# Substitutions in a minibinder against a Mycobacteriales polyketide cyclase family protein

Target sequence: MARVDVSVSSELEPETAWKLASDLDRFGEWMTIFAGWRGPVPDTIGEGTRVASCVKVKGFRNVIHWTVTRYDEPKSIELQGRGRGGIRLTVAMTVTDDHPGSVFHLTADIDGGVLSGPIGGLVARVLRSDVHKSVHNLAALQPSGPSAPGG

Starting binder sequence: SEAETRFWFYLLVELLRDVERELKELQEAEEPDEKEIAEEKETIRQAKEAIVRAFAGTPYGEEMQAIVNA

Predicted starting complex, target first:
């Protein structure tokens, strides 16, 4: 099992931070490995919501089928994902108050047949770099940013 | 399965190339951090040993060994 645990401080108020983190239309602005949604994207998120995304790592694409397993708006969300190669993921994001701003806390657990010992450690290290960069991008994202692809 | 093994083989080869590139960048920095370099070298060494063991009984075993030793 590979595990990533990242926390990044933000100037954003907690409610604003949550709205940005949960805005599916803006994922491409901050998530470094995000390569688009596959299939329908719901208007609202809740427990049981299903979405599929393409992730691209080192030129390898993997479509991950996510299910929202916990949704505690505006504080936390947990998703479980399944992808090619026997990959299973559990991702959780928490936003906490850190007046005058907030803290984004992201954990990701990745399981797969080859992910043990030093191999899991290598994958976690590479993934942590991308996750940290992504959450850093999110923490610096402008709430009313330029109209990304207008539709 | 064979498809899963093939997927991991190619992905792990690319990850190894990436981390070795990053190690080279650490070594070529204007003020190299020798402790960070040593830790990175050990992480890569342990990962290579584990990867070779994981693929040894597969059709990719000889190729993986050659890549790791290159």
């Amino acid at each position: 099992m590979a595990r990533v645990d990242v926390s990044v401080s933000s100037e954003l108020e907690p409610e604003t931070a949550w709205k940005l983190a949960s805005d599916l239309d803006r994922f491409g602005e901050w998530m470094t490995i995000f390569a688009g949604w596959r299939g329908p994207v719901p208007d609202t998120i809740g427990e049981g919501t299903r979405v599929a995304s393409c992730v691209k790592v080192k030129g390898f694409r993997n479509v991950i089928h996510w299910t929202v397993t916990r949704y505690d708006e505006p504080k936390s969300i947990e998703l479980q994902g399944r992808g090619r190669g026997g990959i299973r993921l559990t991702v959780a994001m928490t936003v906490t108050d850190d007046h005058p701003g907030s803290v984004f806390h992201l954990t990701a657990d990745i399981d797969g047949g080859v992910l043990s010992g030093p191999i899991g450690g290598l994958v976690a290290r590479v993934l942590r770099s991308d996750v940290h960069k992504s959450v850093h991008n999110l923490a610096a994202l402008q709430p009313s940013g330029p109209s990304a692809p207008g539709g | 399965s064979e498809a899963e093994t093939r997927f991991w083989f190619y992905l792990l080869v690319e990850l190894l190339r990436d981390v070795e590139r990053e190690l080279k960048e650490l070594q070529e920095a204007e003020e190299p951090d020798e402790k960070e370099i040593a830790e990175e070298k050990e992480t890569i060494r342990q990962a290579k040993e584990a990867i070779v063991r994981a693929f040894a009984g597969t059709p990719y075993g000889e190729e993986m060994q050659a890549i790791v030793n290159a």

The target was a Mycobacteriales protein of the polyketide cyclase / dehydrase and lipid transport family. Its site offered a hydrophobic surface that included Phe60, Ile87, Val114 and the helical residues Pro118, Ile119, Leu122, Val123 and Val126, together with positively charged Lys58, Arg84, Arg125 and Arg128.

The 70-residue binder met this site with two helices, the first supplying most of the contacts. Each mutant was made from the running best and compared with it. Structures and outcomes alike were computed, with nothing measured in a laboratory.

## Valine in place of Ala50

Ala50, in the binder's second helix, rested against target Pro118 and Ile119. With valine there, predicted affinity was greatly diminished versus the running best. The complex could not be modelled reliably, but a branched side chain may have crowded a close approach between helices. Alanine stayed.

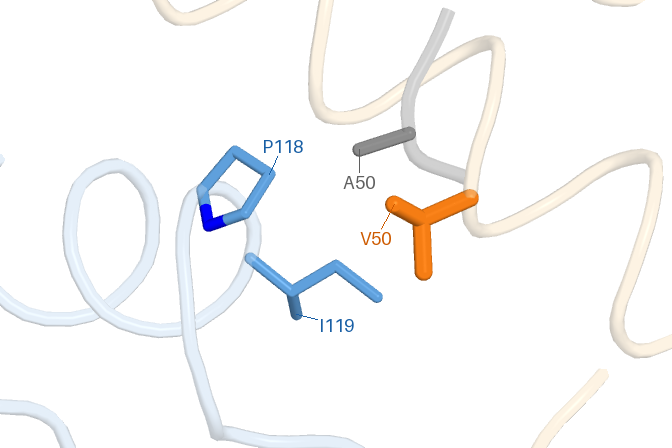
Valine (orange) in place of binder Ala50 (gray), with target Pro118 and Ile119 (blue). These views use one predicted model apiece and draw its polar contacts as dashes; the text goes by what most predictions agree on, which may be fewer bonds.

## Isoleucine in place of Phe7

Phe7, in the binder's first helix, touched target Arg84, Gly85 and Ile87. The isoleucine mutant was flagged in prediction as probably looser than the running best. Ile7 reached target Phe60 but lost Ile87, as did binder Trp8, and binder Glu14 left Phe60. The flat ring, which was kept, may have supported neighboring contacts as well as its own.

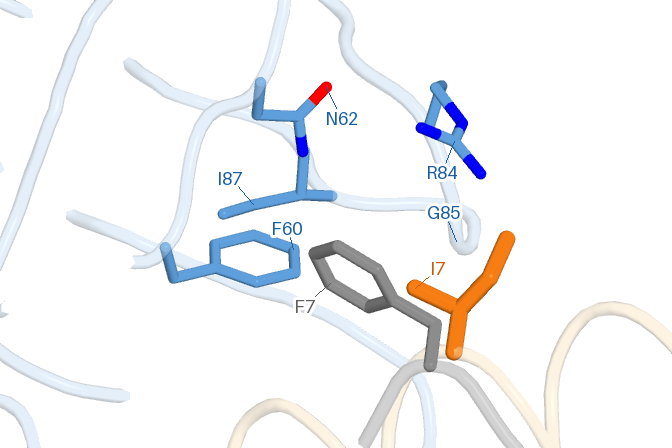
Isoleucine in place of binder Phe7, with target Phe60, Arg84, Gly85 and Ile87.

## Leucine in place of Ala50

Leucine replaced the binder alanine facing target Pro118 and Ile119. With this substitution applied, binding was predicted to go down, and it was dropped. No dependable structure emerged. Crowding was again plausible, although the larger leucine cost less than valine, perhaps because it suits a helix better.

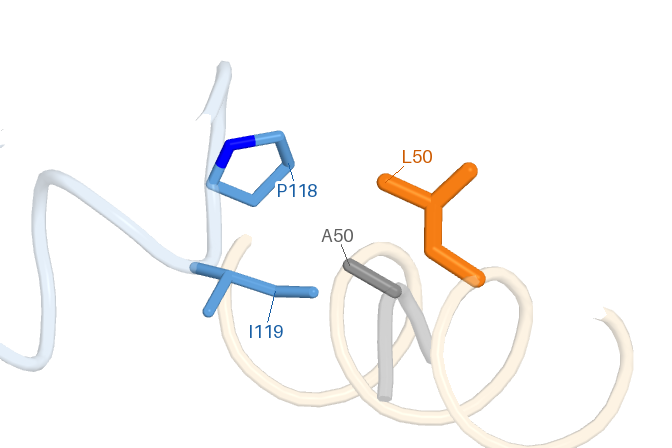
Leucine in place of binder Ala50, with target Pro118 and Ile119.

## Valine in place of Ala47 and phenylalanine in place of Ala50

Binder Ala47 touched target Leu122, one helical turn from Ala50 on target Pro118 and Ile119. On evaluation, the double mutant was predicted to bind more weakly than the running best. Its placement was uncertain. Added bulk may have held the helices apart, but neither substitution could be blamed alone, and both alanines remained.

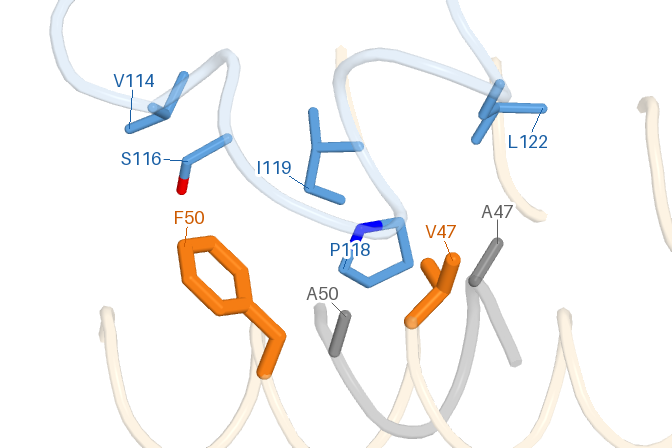
Valine and phenylalanine in place of binder Ala47 and Ala50, with target Pro118, Ile119 and Leu122.

## Aspartate in place of Glu4

Glu4, early in the binder's first helix, lay against target loop residue Gly85. For the aspartate mutant, binding was expected to be stronger than the running best's. Asp4 kept that contact and added a hydrogen bond to the Gly85 backbone, which the shorter side chain probably helped to position. It was carried forward.

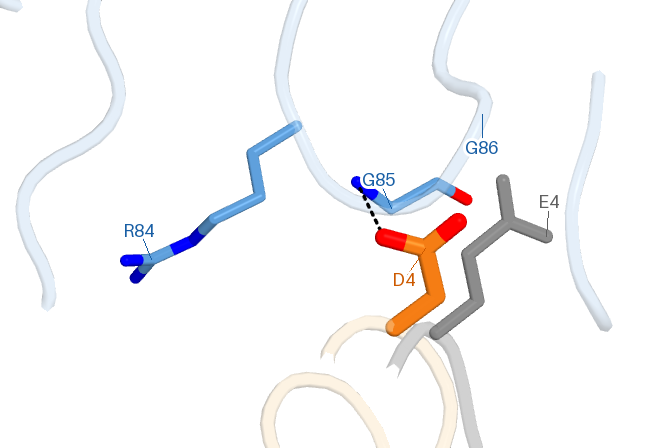
Aspartate in place of binder Glu4, with target Arg84, Gly85 and Gly86.

## Methionine in place of Phe7

Binder Phe7 now leaned on target Arg84 and Ile87. Modelled in complex with the target, the methionine mutant seemed a weaker binder. Met7 only grazed target Phe60, Asn62 and Arg84, and binder Glu14 lost Phe60. Like isoleucine, methionine apparently could not replace a broad aromatic face, so phenylalanine stayed.

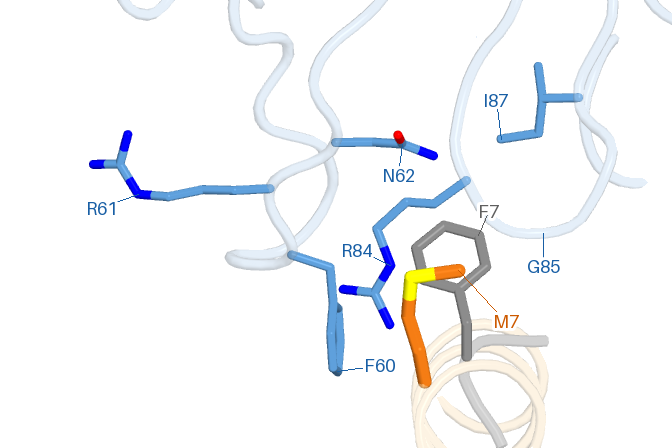
Methionine in place of binder Phe7, with target Phe60, Asn62, Arg84 and Ile87.

## Threonine in place of Asp4 and aspartate in place of Val19

In the binder's first helix, Asp4 hydrogen-bonded to target Gly85, and Val19 touched target Leu122. Predicted affinity for the double mutant was sharply diminished, and it was set aside. Thr4 touched Gly85 without the hydrogen bond, while Asp19 traded Leu122 for a salt bridge with target Arg125. The missing bond, a charge near hydrophobic surface, or both could have been responsible.

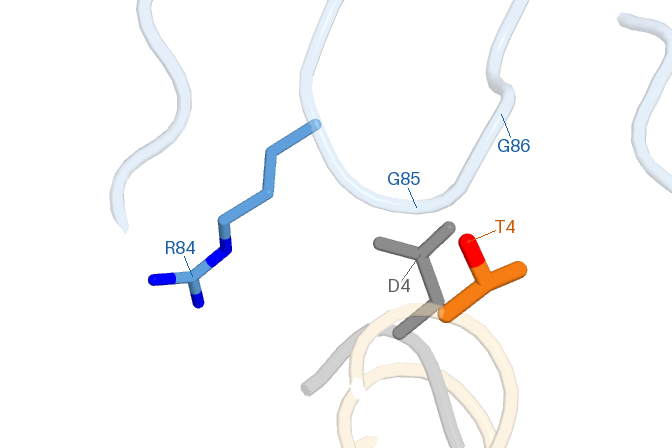
Threonine in place of binder Asp4, with target Arg84, Gly85 and Gly86.

## Phenylalanine in place of Leu11

Leu11, in the binder's first helix, contacted target Phe60. Prediction flagged the phenylalanine mutant as probably tighter, and it became the running best. The ring touched both Phe60 and target Val57, suggesting fuller hydrophobic packing. Binder Ala3 gained a backbone hydrogen bond and Asp4 a salt bridge, both with target Arg84, although binder Phe7, Trp8 and Leu15 gave up contacts.

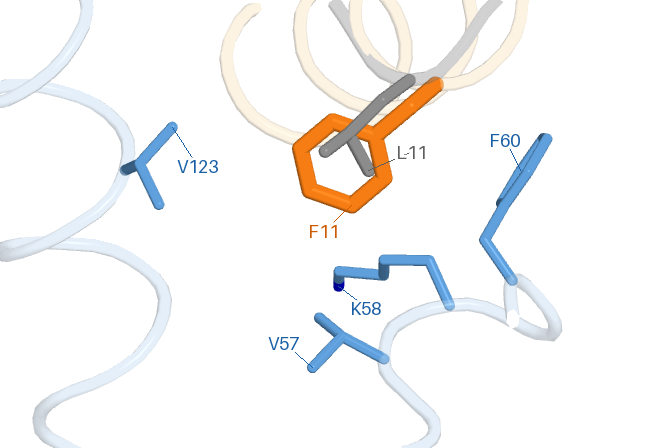
Phenylalanine in place of binder Leu11, with target Val57, Lys58, Phe60 and Val123.

## Tryptophan in place of Asp4 and valine in place of Phe11

Binder Asp4 engaged target Arg84 and Gly85, while Phe11 covered target Val57 and Phe60. With both substitutions applied, binding was predicted to go down steeply. Trp4 kept the Gly85 hydrogen bond and reached target Val114 but lacked the salt bridge, and Val11 fell short of Val57. Either loss may have mattered, and neither substitution was kept.

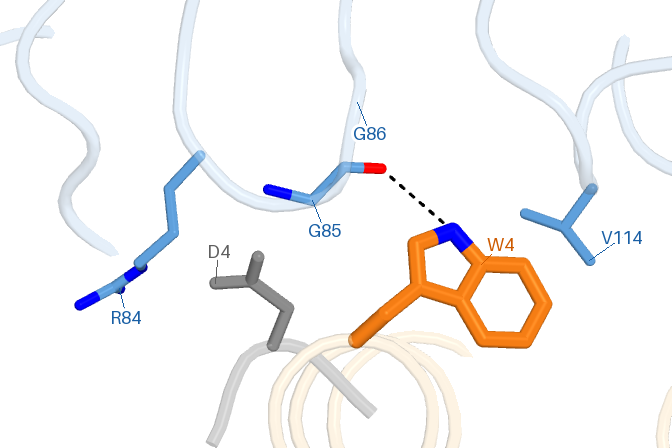
Tryptophan in place of binder Asp4, with target Arg84, Gly85 and Val114.

## Glutamate in place of Ala3 and phenylalanine in place of Ala50

Binder Ala3 made a backbone hydrogen bond with target Arg84, and Ala50 faced target Pro118 and Ile119. Once evaluated, this mutant was predicted to bind far more weakly and was discarded. Glu3 found no lasting contact, while Phe50 kept alanine's partners. The lost bond and possible crowding at position 50 could not be separated as causes.

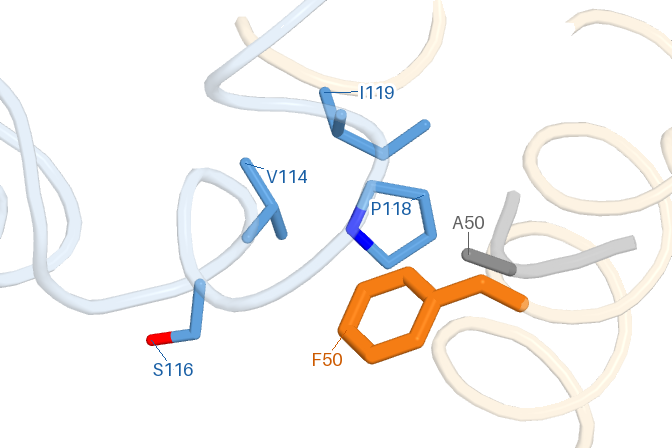
Phenylalanine in place of binder Ala50, with target Val114, Pro118 and Ile119.

## Isoleucine in place of Gln46

Gln46, in the binder's second helix, touched target Pro118. For the isoleucine mutant, binding was expected to be on par with the running best's. Ile46 met the same proline, so extra hydrophobicity seemed to offer little here. Glutamine was retained.

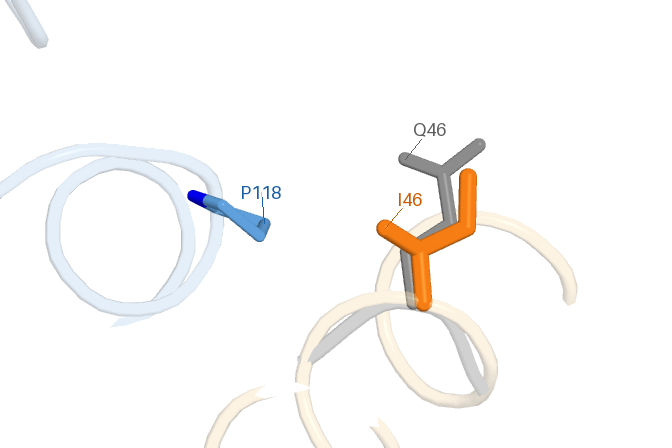
Isoleucine in place of binder Gln46, with target Pro118.

## Alanine in place of Leu15

Leu15, midway along the binder's first helix, contacted target Leu122, Val123 and Val126. Modelled with the target, the alanine mutant appeared a stronger binder and was adopted. Ala15 merely brushed Leu122 and Val126, but binder Phe11, Leu12 and Leu16 gained contacts with target Val123, Val114 and Leu122, respectively. Removing bulk probably let these neighbors settle closer.

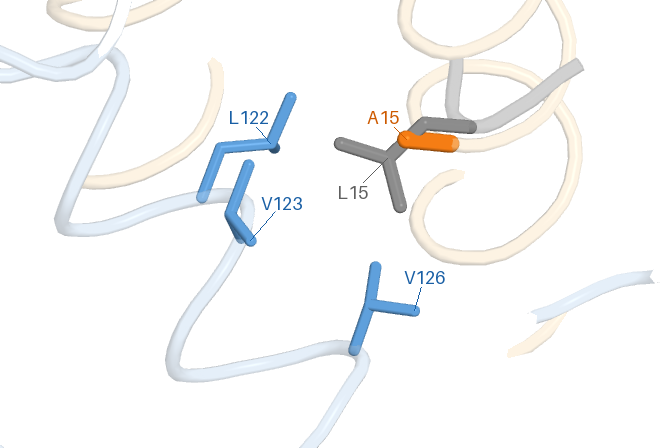
Alanine in place of binder Leu15, with target Leu122, Val123 and Val126.

## Arginine in place of Phe7 and lysine in place of Val19

Binder Phe7 by now touched target Phe60, Arg61, Asn62 and Arg84, and Val19 touched target Leu122 and Arg125. Predicted affinity for this mutant was greatly diminished, so the running best stood. No trustworthy arrangement was obtained. Repulsion from the target's arginines and lost hydrophobic packing were both plausible causes.

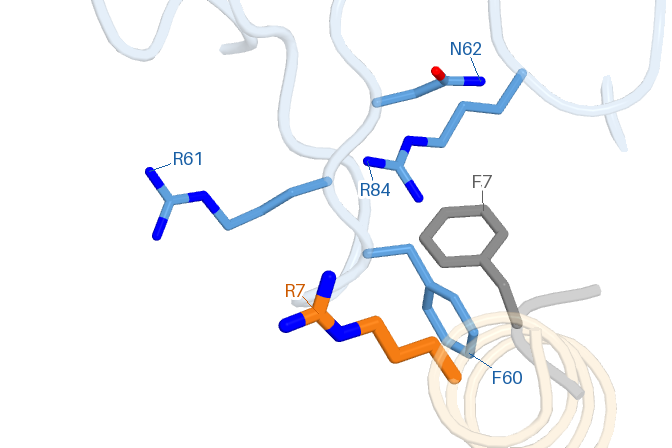
Arginine in place of binder Phe7, with target Phe60, Arg61, Asn62 and Arg84.

## Valine in place of Ala50, alongside Asp4, Phe11 and Ala15

Binder Ala50 still sat against target Pro118 and Ile119. In this background, prediction flagged valine as probably far looser than the running best, and alanine stayed. Val50 kept both partners, but binder Leu12, Glu40 and Gln46 lost their packing against target Val114, Arg125 and Pro118, respectively. This suggested that valine wedged the surfaces apart.

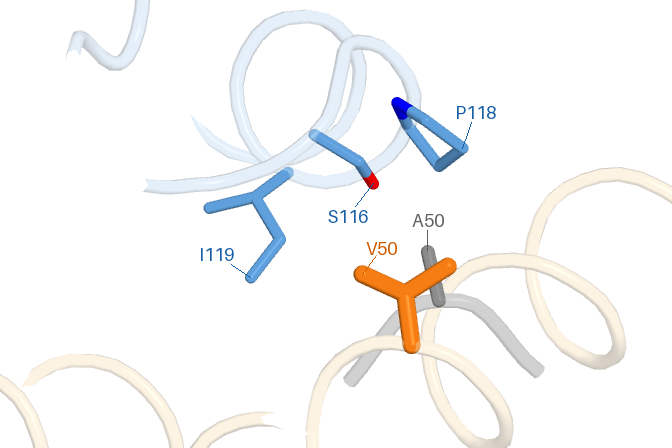
Valine in place of binder Ala50, with target Ser116, Pro118 and Ile119.

## Valine in place of Glu14

Glu14, in the binder's first helix, lay against target Phe60. With valine substituted, binding was predicted to go up. Val14 kept Phe60 and added target Lys58. A nonpolar side chain probably suited the aromatic ring better than a carboxylate did, and could also lie along lysine's hydrocarbon stem. It was carried forward.

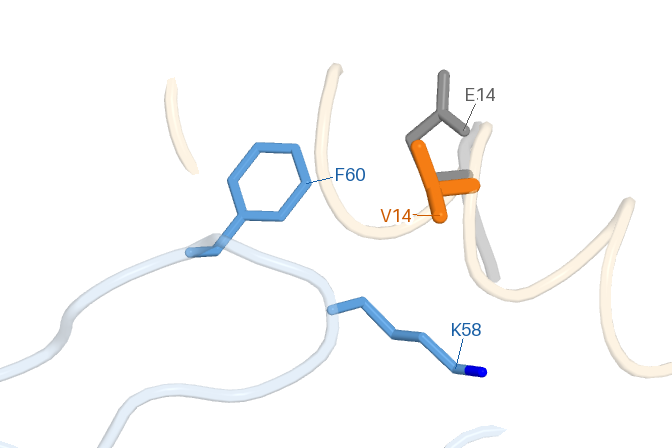
Valine in place of binder Glu14, with target Lys58 and Phe60.

## Alanine in place of Glu40 and methionine in place of Ile51

In the binder's second helix, Glu40 formed a salt bridge with target Arg125, and Ile51 touched target Ile119. On evaluation, the double mutant was predicted to bind more strongly, and both substitutions were kept. Ala40 scarcely reached Arg125, and Met51 stayed on Ile119. Binder Glu22 and Glu36 gained salt bridges with target Arg128, while Ala15 settled onto target Leu122. Rearranged charge pairs or closer packing may have helped, but neither substitution was tested alone.

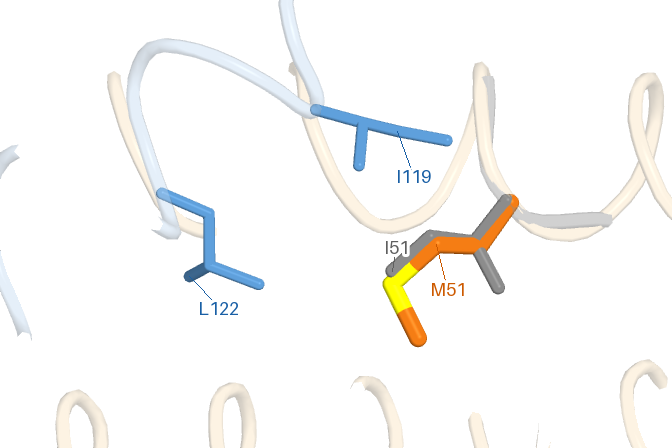
Methionine in place of binder Ile51, with target Ile119 and Leu122.

## The overall best design and what the target favored

Overall best sequence: SEADTRFWFYFLVVALRDVERELKELQEAEEPDEKEIAEAKETIRQAKEAMVRAFAGTPYGEEMQAIVNA

This design carried Asp4, Phe11, Val14, Ala15, Ala40 and Met51. Its interface was modelled with confidence, and its predicted binding was far stronger than the starting binder's.

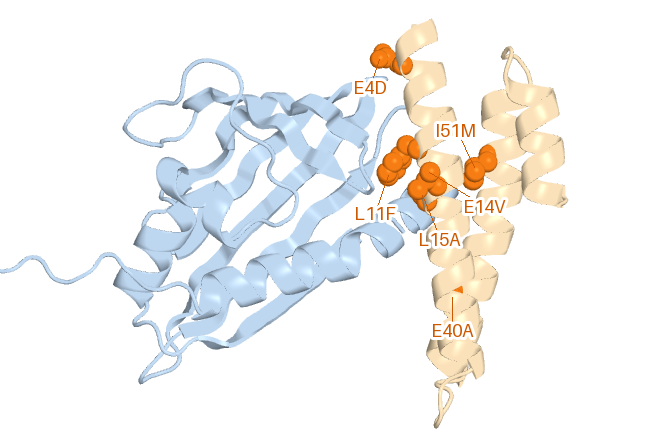
The whole final complex, with the target pale blue, the binder pale orange and side chains that differ from the start as orange spheres.

The predictions favored a hydrophobic face on the binder's first helix: aromatic rings at positions 7 and 11 and valine at 14 around target Phe60, with a small alanine at 15. Binder Trp8, Leu12 and Leu16 extended this face but were never varied. Acidic binder residues complemented the target's positive charges, pairing Asp4 with Arg84, Asp18 with Lys58, and Glu22 and Glu36 with Arg125 and Arg128. The salt bridge from binder Glu40 was dispensable, at least alongside Met51.

On the second helix, the predictions favored alanine at position 50, against target Pro118 and Ile119, while position 46 accepted glutamine or isoleucine. They argued against enlarging Ala50 or removing the ring at position 7 and, on the evidence of double mutants only, against giving up Asp4 or placing either charge at position 19.